An asparagine on a strand of the target, a bacterial transposase IS200-like domain-containing protein, lay where both chains of an antibody Fv met its surface. All structures and outcomes here were computed rather than measured, so every effect on binding is a prediction.

Target sequence: MANTYTQIYIQVIFAVQGRQNLIRNDWKDALYKYITGIVKGQNQKLYIVNGIPNHIYILLSLRPAIALSDLVRNIKANSSKFINKRDWIRGKFQWQEGFGAFSPIVFLLR

Starting Fv: VH: QITLKESGPTLVKPTQTLTLTCTVSGFSLDDYYVNWIRQPPGKALEWLGVILNEELTLYNAAFMSRLTITKDNSKNQVVLTMNNMDPVDTATYYCARMPQGTGIIYFDYWGQGTLVTVSS VL: DIQMTQSPSSLSASVGDRVTITCKASQDISSDLAWYQQKPGKAPKLLIYDASSRFTGVPDRFSGSGYGTDFTFTISSLQPEDIATYFCQQYVPPPLTFGQGTKLEIK

In silico complex, binder last:
Amino acid sequence: MANTYTQIYIQVIFAVQGRQNLIRNDWKDALYKYITGIVKGQNQKLYIVNGIPNHIYILLSLRPAIALSDLVRNIKANSSKFINKRDWIRGKFQWQEGFGAFSPIVFLLR
Amino acid sequence: QITLKESGPTLVKPTQTLTLTCTVSGFSLDDYYVNWIRQPPGKALEWLGVILNEELTLYNAAFMSRLTITKDNSKNQVVLTMNNMDPVDTATYYCARMPQGTGIIYFDYWGQGTLVTVSS
Amino acid sequence: DIQMTQSPSSLSASVGDRVTITCKASQDISSDLAWYQQKPGKAPKLLIYDASSRFTGVPDRFSGSGYGTDFTFTISSLQPEDIATYFCQQYVPPPLTFGQGTKLEIK
């Protein structure tokens, strides 16, 4: 049984389509909790989620066997459905295609 | 009662390494993140970094090359190490608690602070 | 980095006065702003988070408002125990940054 994993720590950033300022204060915390649940449901750990009205920032750990693009796609697909079912905005909420992924500001070696 | 307490006060000579220990009680280091913040005399507070787990620490880029934060959950301790101290690093150093959660990146409880003086 | 600029840097008022302190962010931080009270020789205490929400146990004479770049902290009726320095803090992205503080004195 293999019980040794290497964790990858990643900062993920993605935007509302067209950088529209759609994420309002009155429901942003519900959205953040939902995203946290999606990451947990994929057996990954979310450490920080925050944002501004047109962007989400996520700091998470990822097991090497899990493709980051698959996780981000699940986050975006399920969170956009969540927003649209809640009637929080006029029209249809969509995320911008793509995402940024960065190593967090962390010492790598000492 | 929720408490955080920094070790010290400390006098350090230029080029030496500073080590500060924050000892916590009334909460678990599994449930809250501990940050280090400093306040130079007469100046604004400066965020130094936060430890999220034993392998993951975020640092302010201005201090990243000199700064290490570690924790020991069994001792309820978070340790700051800062290399190559300079007189401009003279400040009161605080540890502060950050709740785990979404959109919560502020400090609900602070230590009393410890003065670090860097002089020859 | 997001700069936080407070005004005034110091302020004198009488007991019972309404006190207003402002904080300006160098870029849009929505409502991700906290206010702290720091009494002389003591650690800061959290008063307000999310620009306007009072932290547990904070008297209702303390309030905050604002969105985007311009924020206001108000003490509706100043009390003698309110002598302190007050700071704002933004928390949108790291590095977390603070205002330079406003020293409040009582006449």

H: and L: mark the binder's heavy and light chains, each numbered sequentially, and unprefixed residues belong to the target. At the start, that asparagine, Asn50, touched CDR-H3, CDR-L1 and CDR-L3. CDR-H2 covered a largely hydrophobic patch around Tyr9, Tyr47 and Leu59, while light-chain aspartates paired with Lys28.

## Variant 1: H:L56I + L:D50Y

H:Leu56 in CDR-H2 rested against Tyr9, Tyr47 and Pro104, and L:Asp50 in CDR-L2 formed a salt bridge with Lys28. With isoleucine and tyrosine in their places, the modelled interaction got weaker than at the start. No reliable pose emerged, so either branching nearer the backbone or the lost charge could have been responsible.

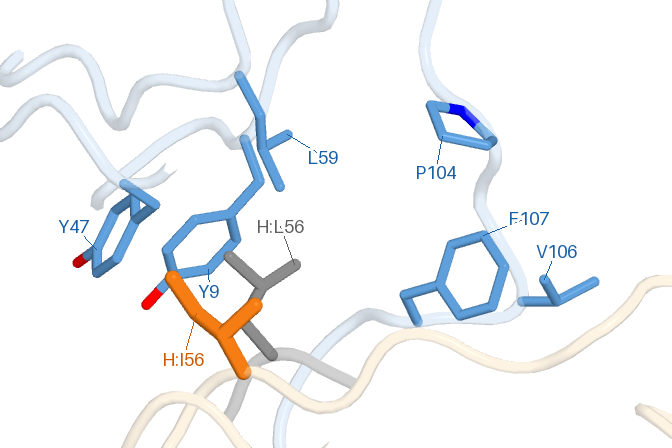
H:L56I is shown near Tyr9, Tyr47 and Pro104, with the old side chain gray, the new one orange and target residues blue. Dashes in these pictures mark polar contacts in a single prediction; the description keeps to bonds found in a majority of the models.

## Variant 2: H:I105L

H:Ile105 in CDR-H3 lay against Asn50. Leucine was predicted to be helpful and was carried forward. It touched Ile48 instead, while L:Ser30 left Pro53 and L:Asp50 lost its salt bridge. Moving the branch outward probably let this hydrocarbon side chain reach a more suitable, nonpolar partner.

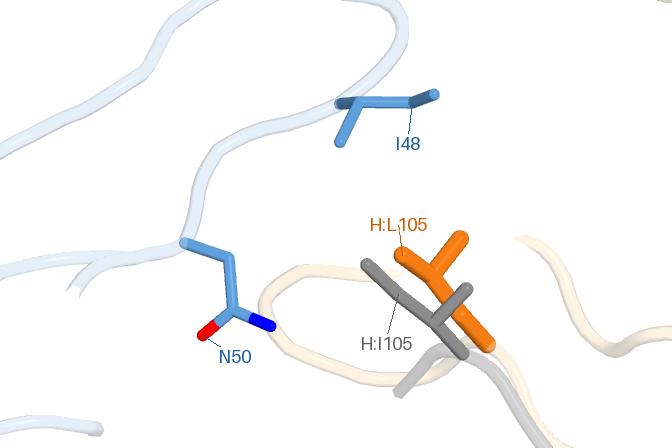
H:I105L is shown with Ile48 and Asn50.

## Variant 3: H:L56M + H:Y59K

H:Leu56 still contacted Tyr9, Tyr47 and Pro104, whereas nearby H:Tyr59 had no lasting target contact. The pair was predicted to be harmful relative to the best design so far. Methionine traded Pro104 for Leu59, lysine found no steady partner, and the L:Asp50 salt bridge returned. Flexible methionine may have fitted less snugly, or the tyrosine may have supported the loop.

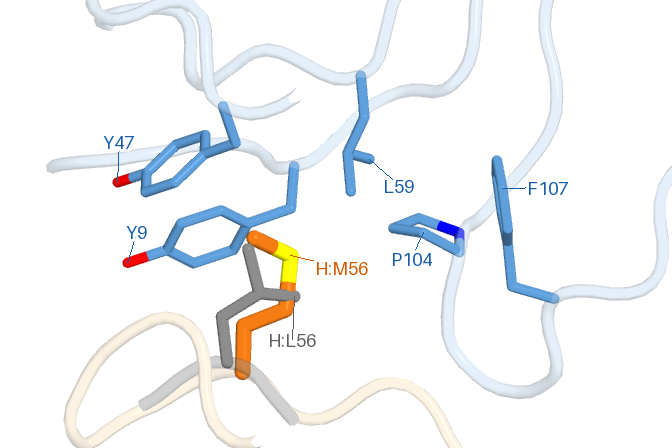
H:L56M is shown among Tyr9, Tyr47, Leu59 and Pro104.

## Variant 4: H:L56Y + H:L58Y

Tyrosines replaced H:Leu56, on Tyr9, Tyr47 and Pro104, and its CDR-H2 neighbour H:Leu58, on Leu59 and Phe107. The modelled interaction got much weaker, and the binder could not be placed with confidence. The rings were perhaps too bulky for a patch that accommodated leucines.

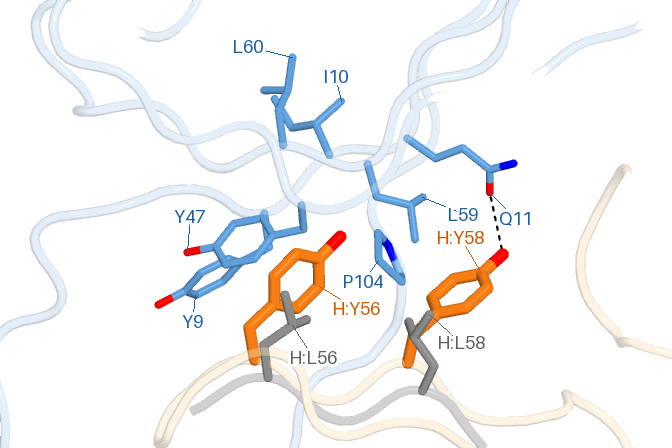
H:L56Y + H:L58Y is shown near Tyr9, Tyr47 and Leu59.

## Variant 5: L:D28T + L:S30R

In CDR-L1, L:Asp28 grazed Ile52 and Pro53, and L:Ser30 hydrogen-bonded to Lys28. The substitutions were predicted to be harmless but brought no clear gain, and were not kept. Threonine only brushed Ile52. Arginine lay along Lys28, Ile52 and Pro53, hydrogen-bonding to Tyr32 and the backbones of Ile23 and Ile52. Its positive charge beside Lys28, together with contacts lost by L:Ser31 and L:Val92, may have cancelled those gains.

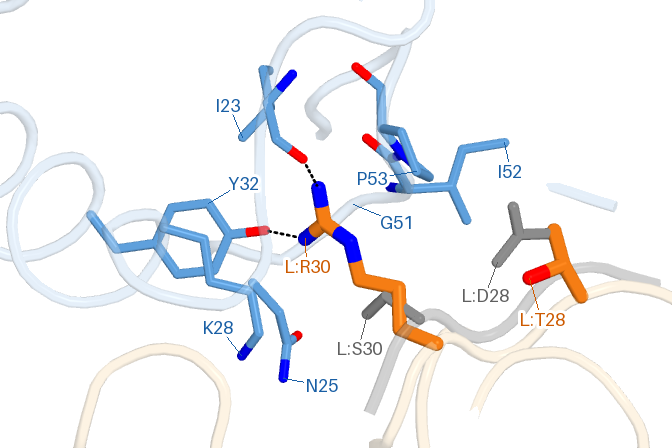
L:D28T + L:S30R is shown with Ile23, Lys28, Tyr32, Ile52 and Pro53.

## Variant 6: L:S30W

Tryptophan alone replaced L:Ser30, removing the hydroxyl beside its hydrogen-bond partner Lys28. This weakened the modelled interaction. The new residue spread over Ile23, Asn25, Lys28 and Gly51 through Pro53, and hydrogen-bonded to the Ile23 backbone. However, L:Ser31 lost its bond to Lys28, L:Asp32 lost its bond to Asn50, and H:Leu105 left Ile48. The large ring seemingly displaced contacts worth more than its own.

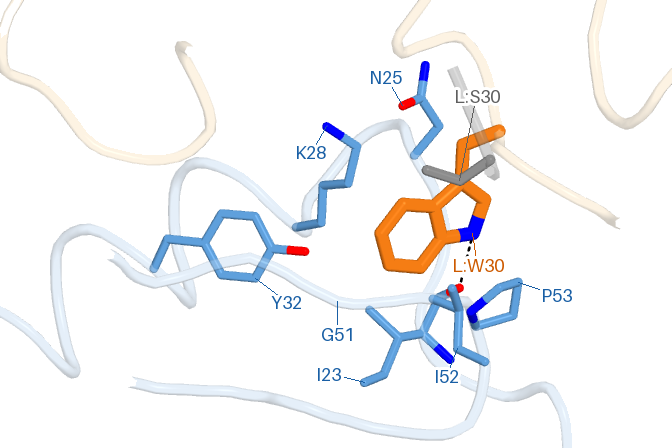
L:S30W is shown beside Ile23, Asn25, Lys28 and Pro53.

## Variant 7: H:Y33F + L:V92M

H:Tyr33 in CDR-H1 just reached Tyr47. L:Val92 in CDR-L3 touched Ile52 and hydrogen-bonded through its backbone to Asn50. The combination was predicted to be very harmful and gave no dependable pose. A longer side chain might have disturbed the loop beside Asn50, though the missing tyrosine hydroxyl could also have mattered.

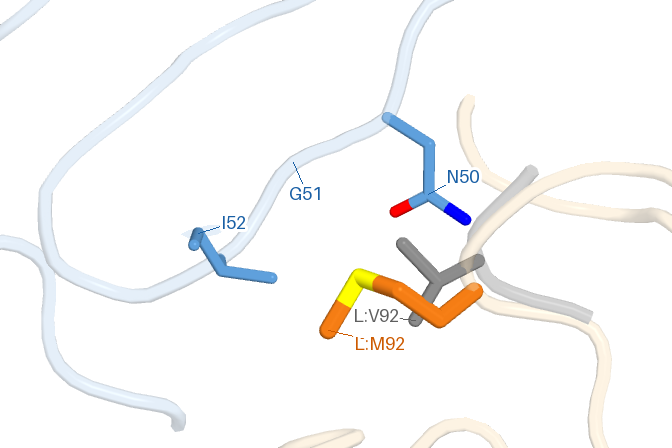
L:V92M is shown with Asn50, Gly51 and Ile52.

## Variant 8: H:L56R + H:L58G

Arginine replaced the leucine on Tyr9, Tyr47 and Pro104, and glycine replaced the one on Leu59 and Phe107. A far weaker modelled interaction followed. The pose was uncertain, but adding charge to a hydrophobic patch while removing a side chain that covered it was a plausible cause.

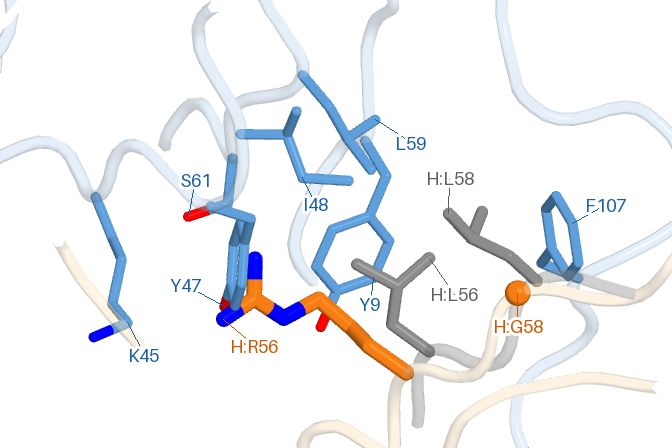
H:L56R + H:L58G is laid onto the earlier design's pose, near Tyr9, Tyr47, Leu59 and Phe107.

## Variant 9: H:G103T + L:D32Y

H:Gly103 in CDR-H3 made a backbone-to-backbone hydrogen bond with Val49. L:Asp32 in CDR-L1 formed a salt bridge with Lys28 and a hydrogen bond to Asn50. The modelled interaction got stronger, and both substitutions joined H:I105L in the best design so far.

H:Thr103 settled against the target's Tyr32 and Val49, taking over from H:Thr102, which now touched Leu46 and Tyr47 and supplied the backbone bond to Val49. L:Tyr32 leaned on Lys28 and Asn50. CDR-H3 apparently gained packing without giving up its hold on the strand, although this variant could not separate the two effects.

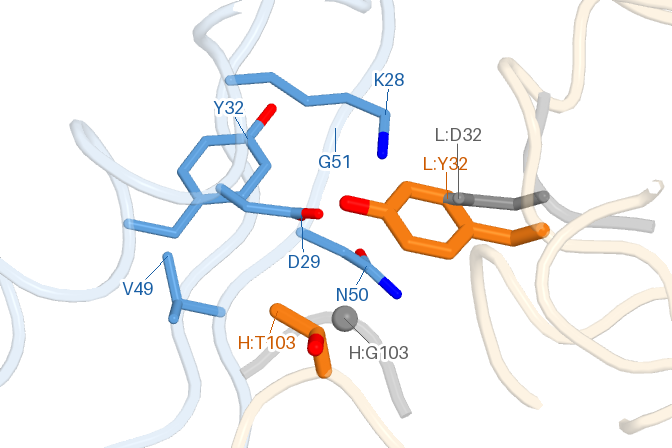
H:G103T + L:D32Y is shown with the target's Lys28, Tyr32, Val49 and Asn50.

## Variant 10: H:T57A + L:Y91F

Both original residues hydrogen-bonded through their backbones, H:Thr57 in CDR-H2 to the Leu108 backbone and L:Tyr91 in CDR-L3 to Asn50. Trimming them was predicted to be severely harmful, and no trustworthy pose remained. Backbone contacts alone did not explain this, but either side chain may have held its loop in shape.

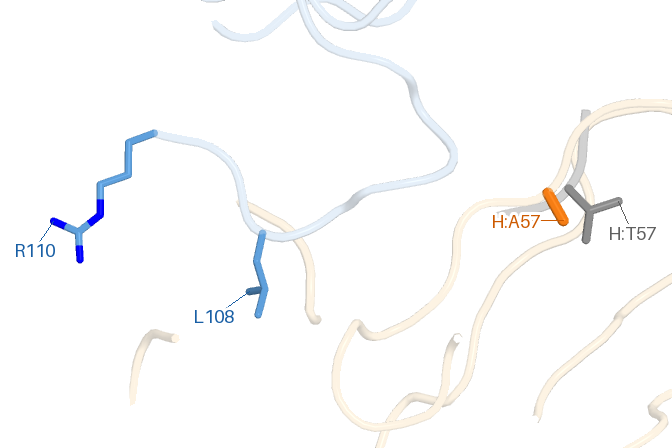
H:T57A is shown near Leu108 and Arg110.

## Variant 11: L:V92W

L:Val92 now touched Tyr57 while keeping its backbone bond to Asn50. With tryptophan, the modelled interaction got weaker. The ring contacted Asn50, Gly51 and Tyr57, but the backbone bond disappeared, as did the bond from L:Ser31 to Lys28. Despite new hydrogen bonds elsewhere, the added bulk probably shifted the light-chain loops unfavorably.

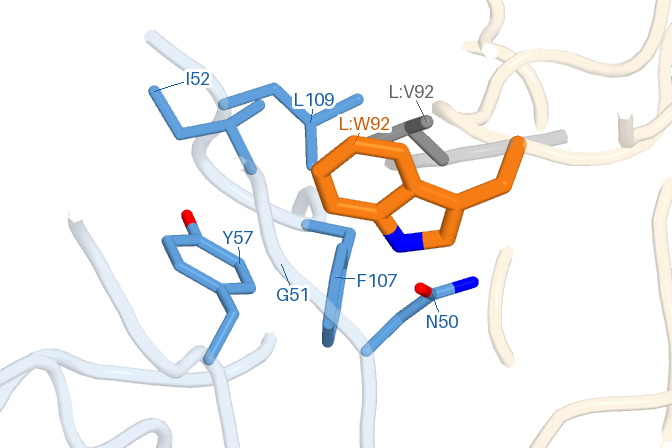
L:V92W is shown beside Asn50, Gly51 and Tyr57.

## Variant 12: H:E54L

H:Glu54 in CDR-H2 made only glancing contact with Arg110. Leucine was predicted to be harmful, and it merely skimmed Leu108. Such sparse contacts explained little, though a loose attraction to the arginine may have been lost.

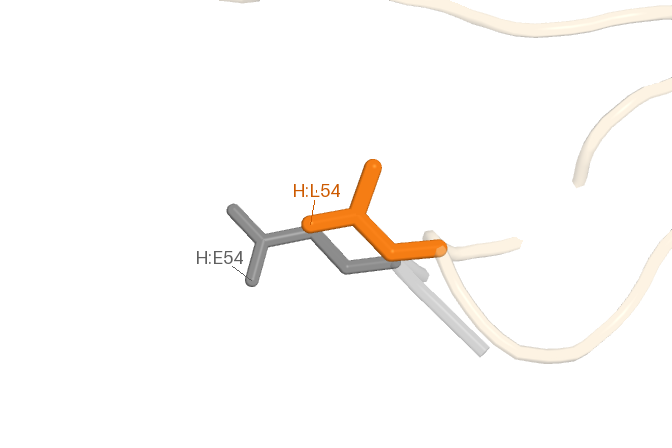
H:E54L is shown with no target residue close enough to draw.

## Variant 13: L:D28T + L:P93I

L:Asp28 rested on Ile52, while L:Pro93 in CDR-L3 had no consistent target partner. Together the substitutions strengthened the modelled interaction, and both were kept. Threonine stayed on Ile52, and isoleucine reached Tyr57 and Phe107. H:Asn53 also gained a hydrogen bond to Tyr9, and H:Thr103 met Asn50. New hydrophobic packing against the aromatic rings was a likely contributor, but neither substitution was tested alone.

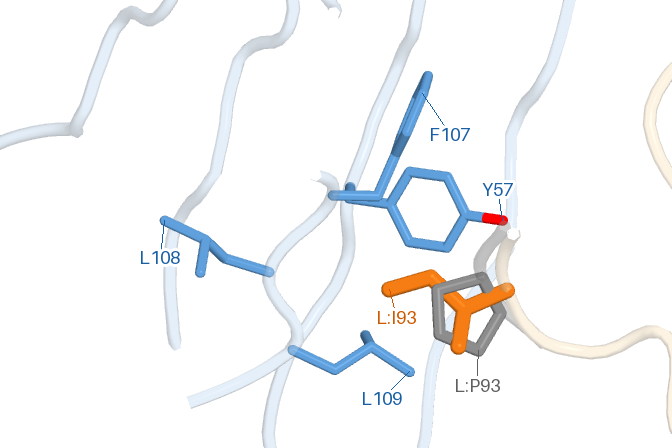
L:P93I is shown with Tyr57 and Phe107.

## Variant 14: H:T103G

H:Thr103, which contacted the target's Tyr32, Val49 and Asn50, was returned to glycine. The reversal was predicted to be harmful, so threonine stayed. Glycine's backbone bonded to Val49 and Asn50, while H:Thr102 moved back to Tyr32 and Val49, losing Leu46 and its own backbone bond. This isolated a benefit of H:Thr103, probably from its packing and the placement of its neighbour.

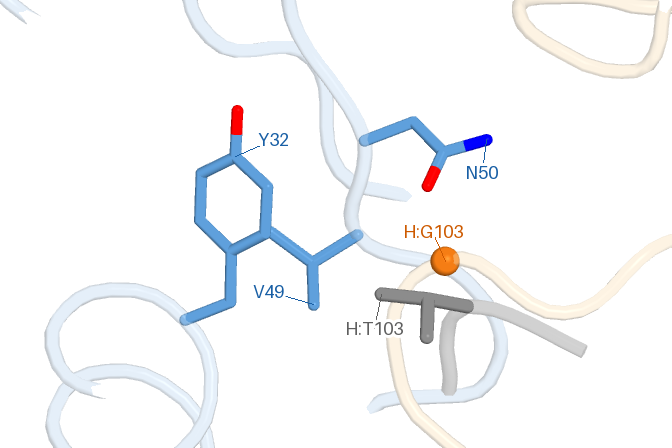
H:T103G is shown with the target's Tyr32, Val49 and Asn50.

## Variant 15: L:S30D + L:V92Q

L:Ser30 lightly touched Asn25, Lys28 and Gly51, and L:Val92 retained its backbone bond to Asn50. The modelled interaction became much weaker. Aspartate did form a salt bridge with Lys28, and glutamine kept the Asn50 bond while adding one to the Gly51 backbone. Yet H:Thr103 left Asn50, H:Leu105 left Ile48, and L:Ser31 lost Lys28. The new polar contacts may not have repaid those losses and the cost of shedding water.

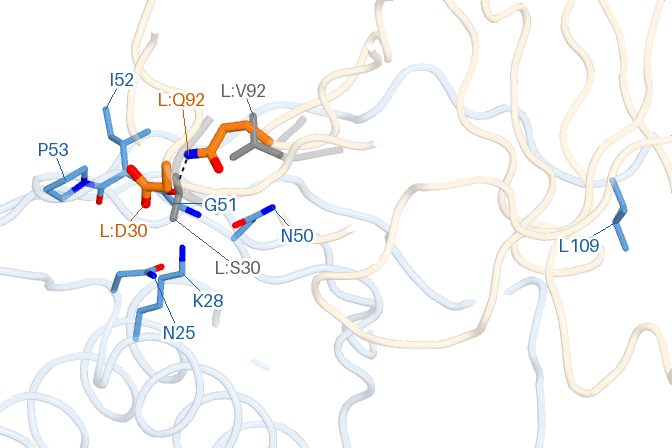
L:S30D + L:V92Q is shown near Lys28, Asn50 and Gly51.

## Variant 16: H:L56M + H:L58F

H:Leu56 lay on Tyr9 and Tyr47, and H:Leu58 on Leu59 and Phe107. Methionine and phenylalanine were predicted to be very harmful here, leaving the pose unresolved. Since both were nonpolar, the patch seemed to need a particular shape as well as hydrophobicity.

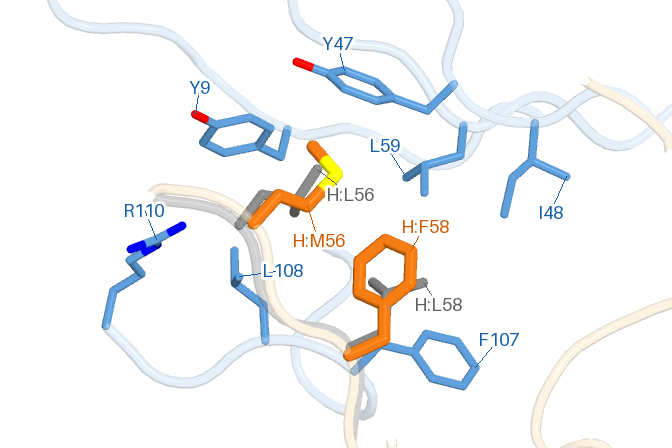
H:L56M + H:L58F is shown among Tyr9, Tyr47, Leu59 and Phe107.

## Variant 17: H:T102L + L:D50Q

H:Thr102 touched Leu46 and paired with the Val49 backbone, while L:Asp50 sat near the similarly charged Asp29. Replacing both left the modelled interaction far weaker. Glutamine hydrogen-bonded to Asp29, and leucine contacted Lys33, Thr36 and Val49, but the backbone pairing vanished and H:Thr103 left Val49. Loosening CDR-H3 from the strand probably outweighed any relief of charge repulsion.

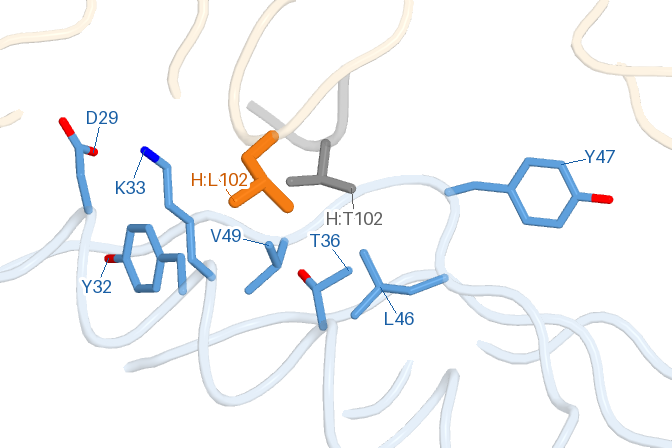
H:T102L is shown with Lys33, Thr36, Leu46 and Val49.

## The best design and what the predictions favored

Variant 13 ranked highest overall. It carried H:G103T + H:I105L + L:D28T + L:D32Y + L:P93I, and its confidently modelled interaction was far stronger than that of the start.

Final Fv: VH: QITLKESGPTLVKPTQTLTLTCTVSGFSLDDYYVNWIRQPPGKALEWLGVILNEELTLYNAAFMSRLTITKDNSKNQVVLTMNNMDPVDTATYYCARMPQGTTILYFDYWGQGTLVTVSS VL: DIQMTQSPSSLSASVGDRVTITCKASQTISSYLAWYQQKPGKAPKLLIYDASSRFTGVPDRFSGSGYGTDFTFTISSLQPEDIATYFCQQYVIPPLTFGQGTKLEIK

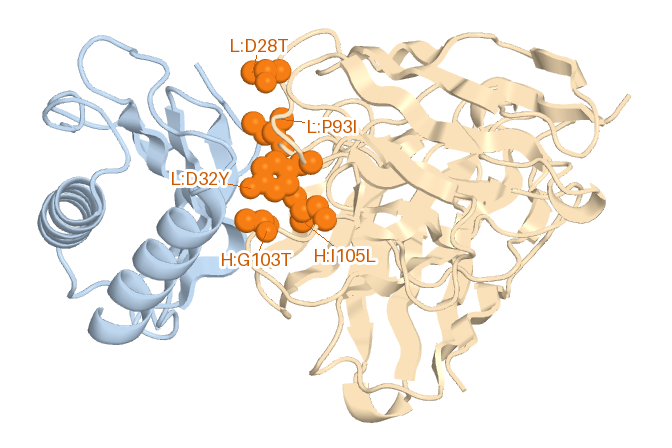
The whole final complex is shown with the target pale blue, the binder pale orange and side chains that differ from the start as orange spheres.

The predictions favored a binder that held the strand from Leu46 to Asn50 through backbone hydrogen bonds and modestly sized side chains. H:Thr102 paired with Val49, H:Thr103 packed beside it, and H:Leu105 covered Ile48, with single substitutions supporting the latter two. The backbones of L:Tyr91 and a compact L:Val92 engaged Asn50.

Around that strand, they favored branched hydrophobic residues: H:Leu56 on Tyr9 and Tyr47, H:Leu58 on Leu59 and Phe107, and L:Ile93 on Tyr57 and Phe107. Aromatic L:Tyr32 lay against Lys28 and Asn50, and L:Thr28 against Ile52. The evidence for all of these came from paired substitutions.

The predictions argued against replacing H:Leu56 and H:Leu58, enlarging L:Val92, putting tryptophan at L:Ser30 or exchanging H:Glu54 for leucine. They also disfavored trimming H:Thr57 and L:Tyr91 together. Extra contacts, even a salt bridge, brought no predicted benefit when they came at the expense of the hold on Ile48, Val49 and Asn50.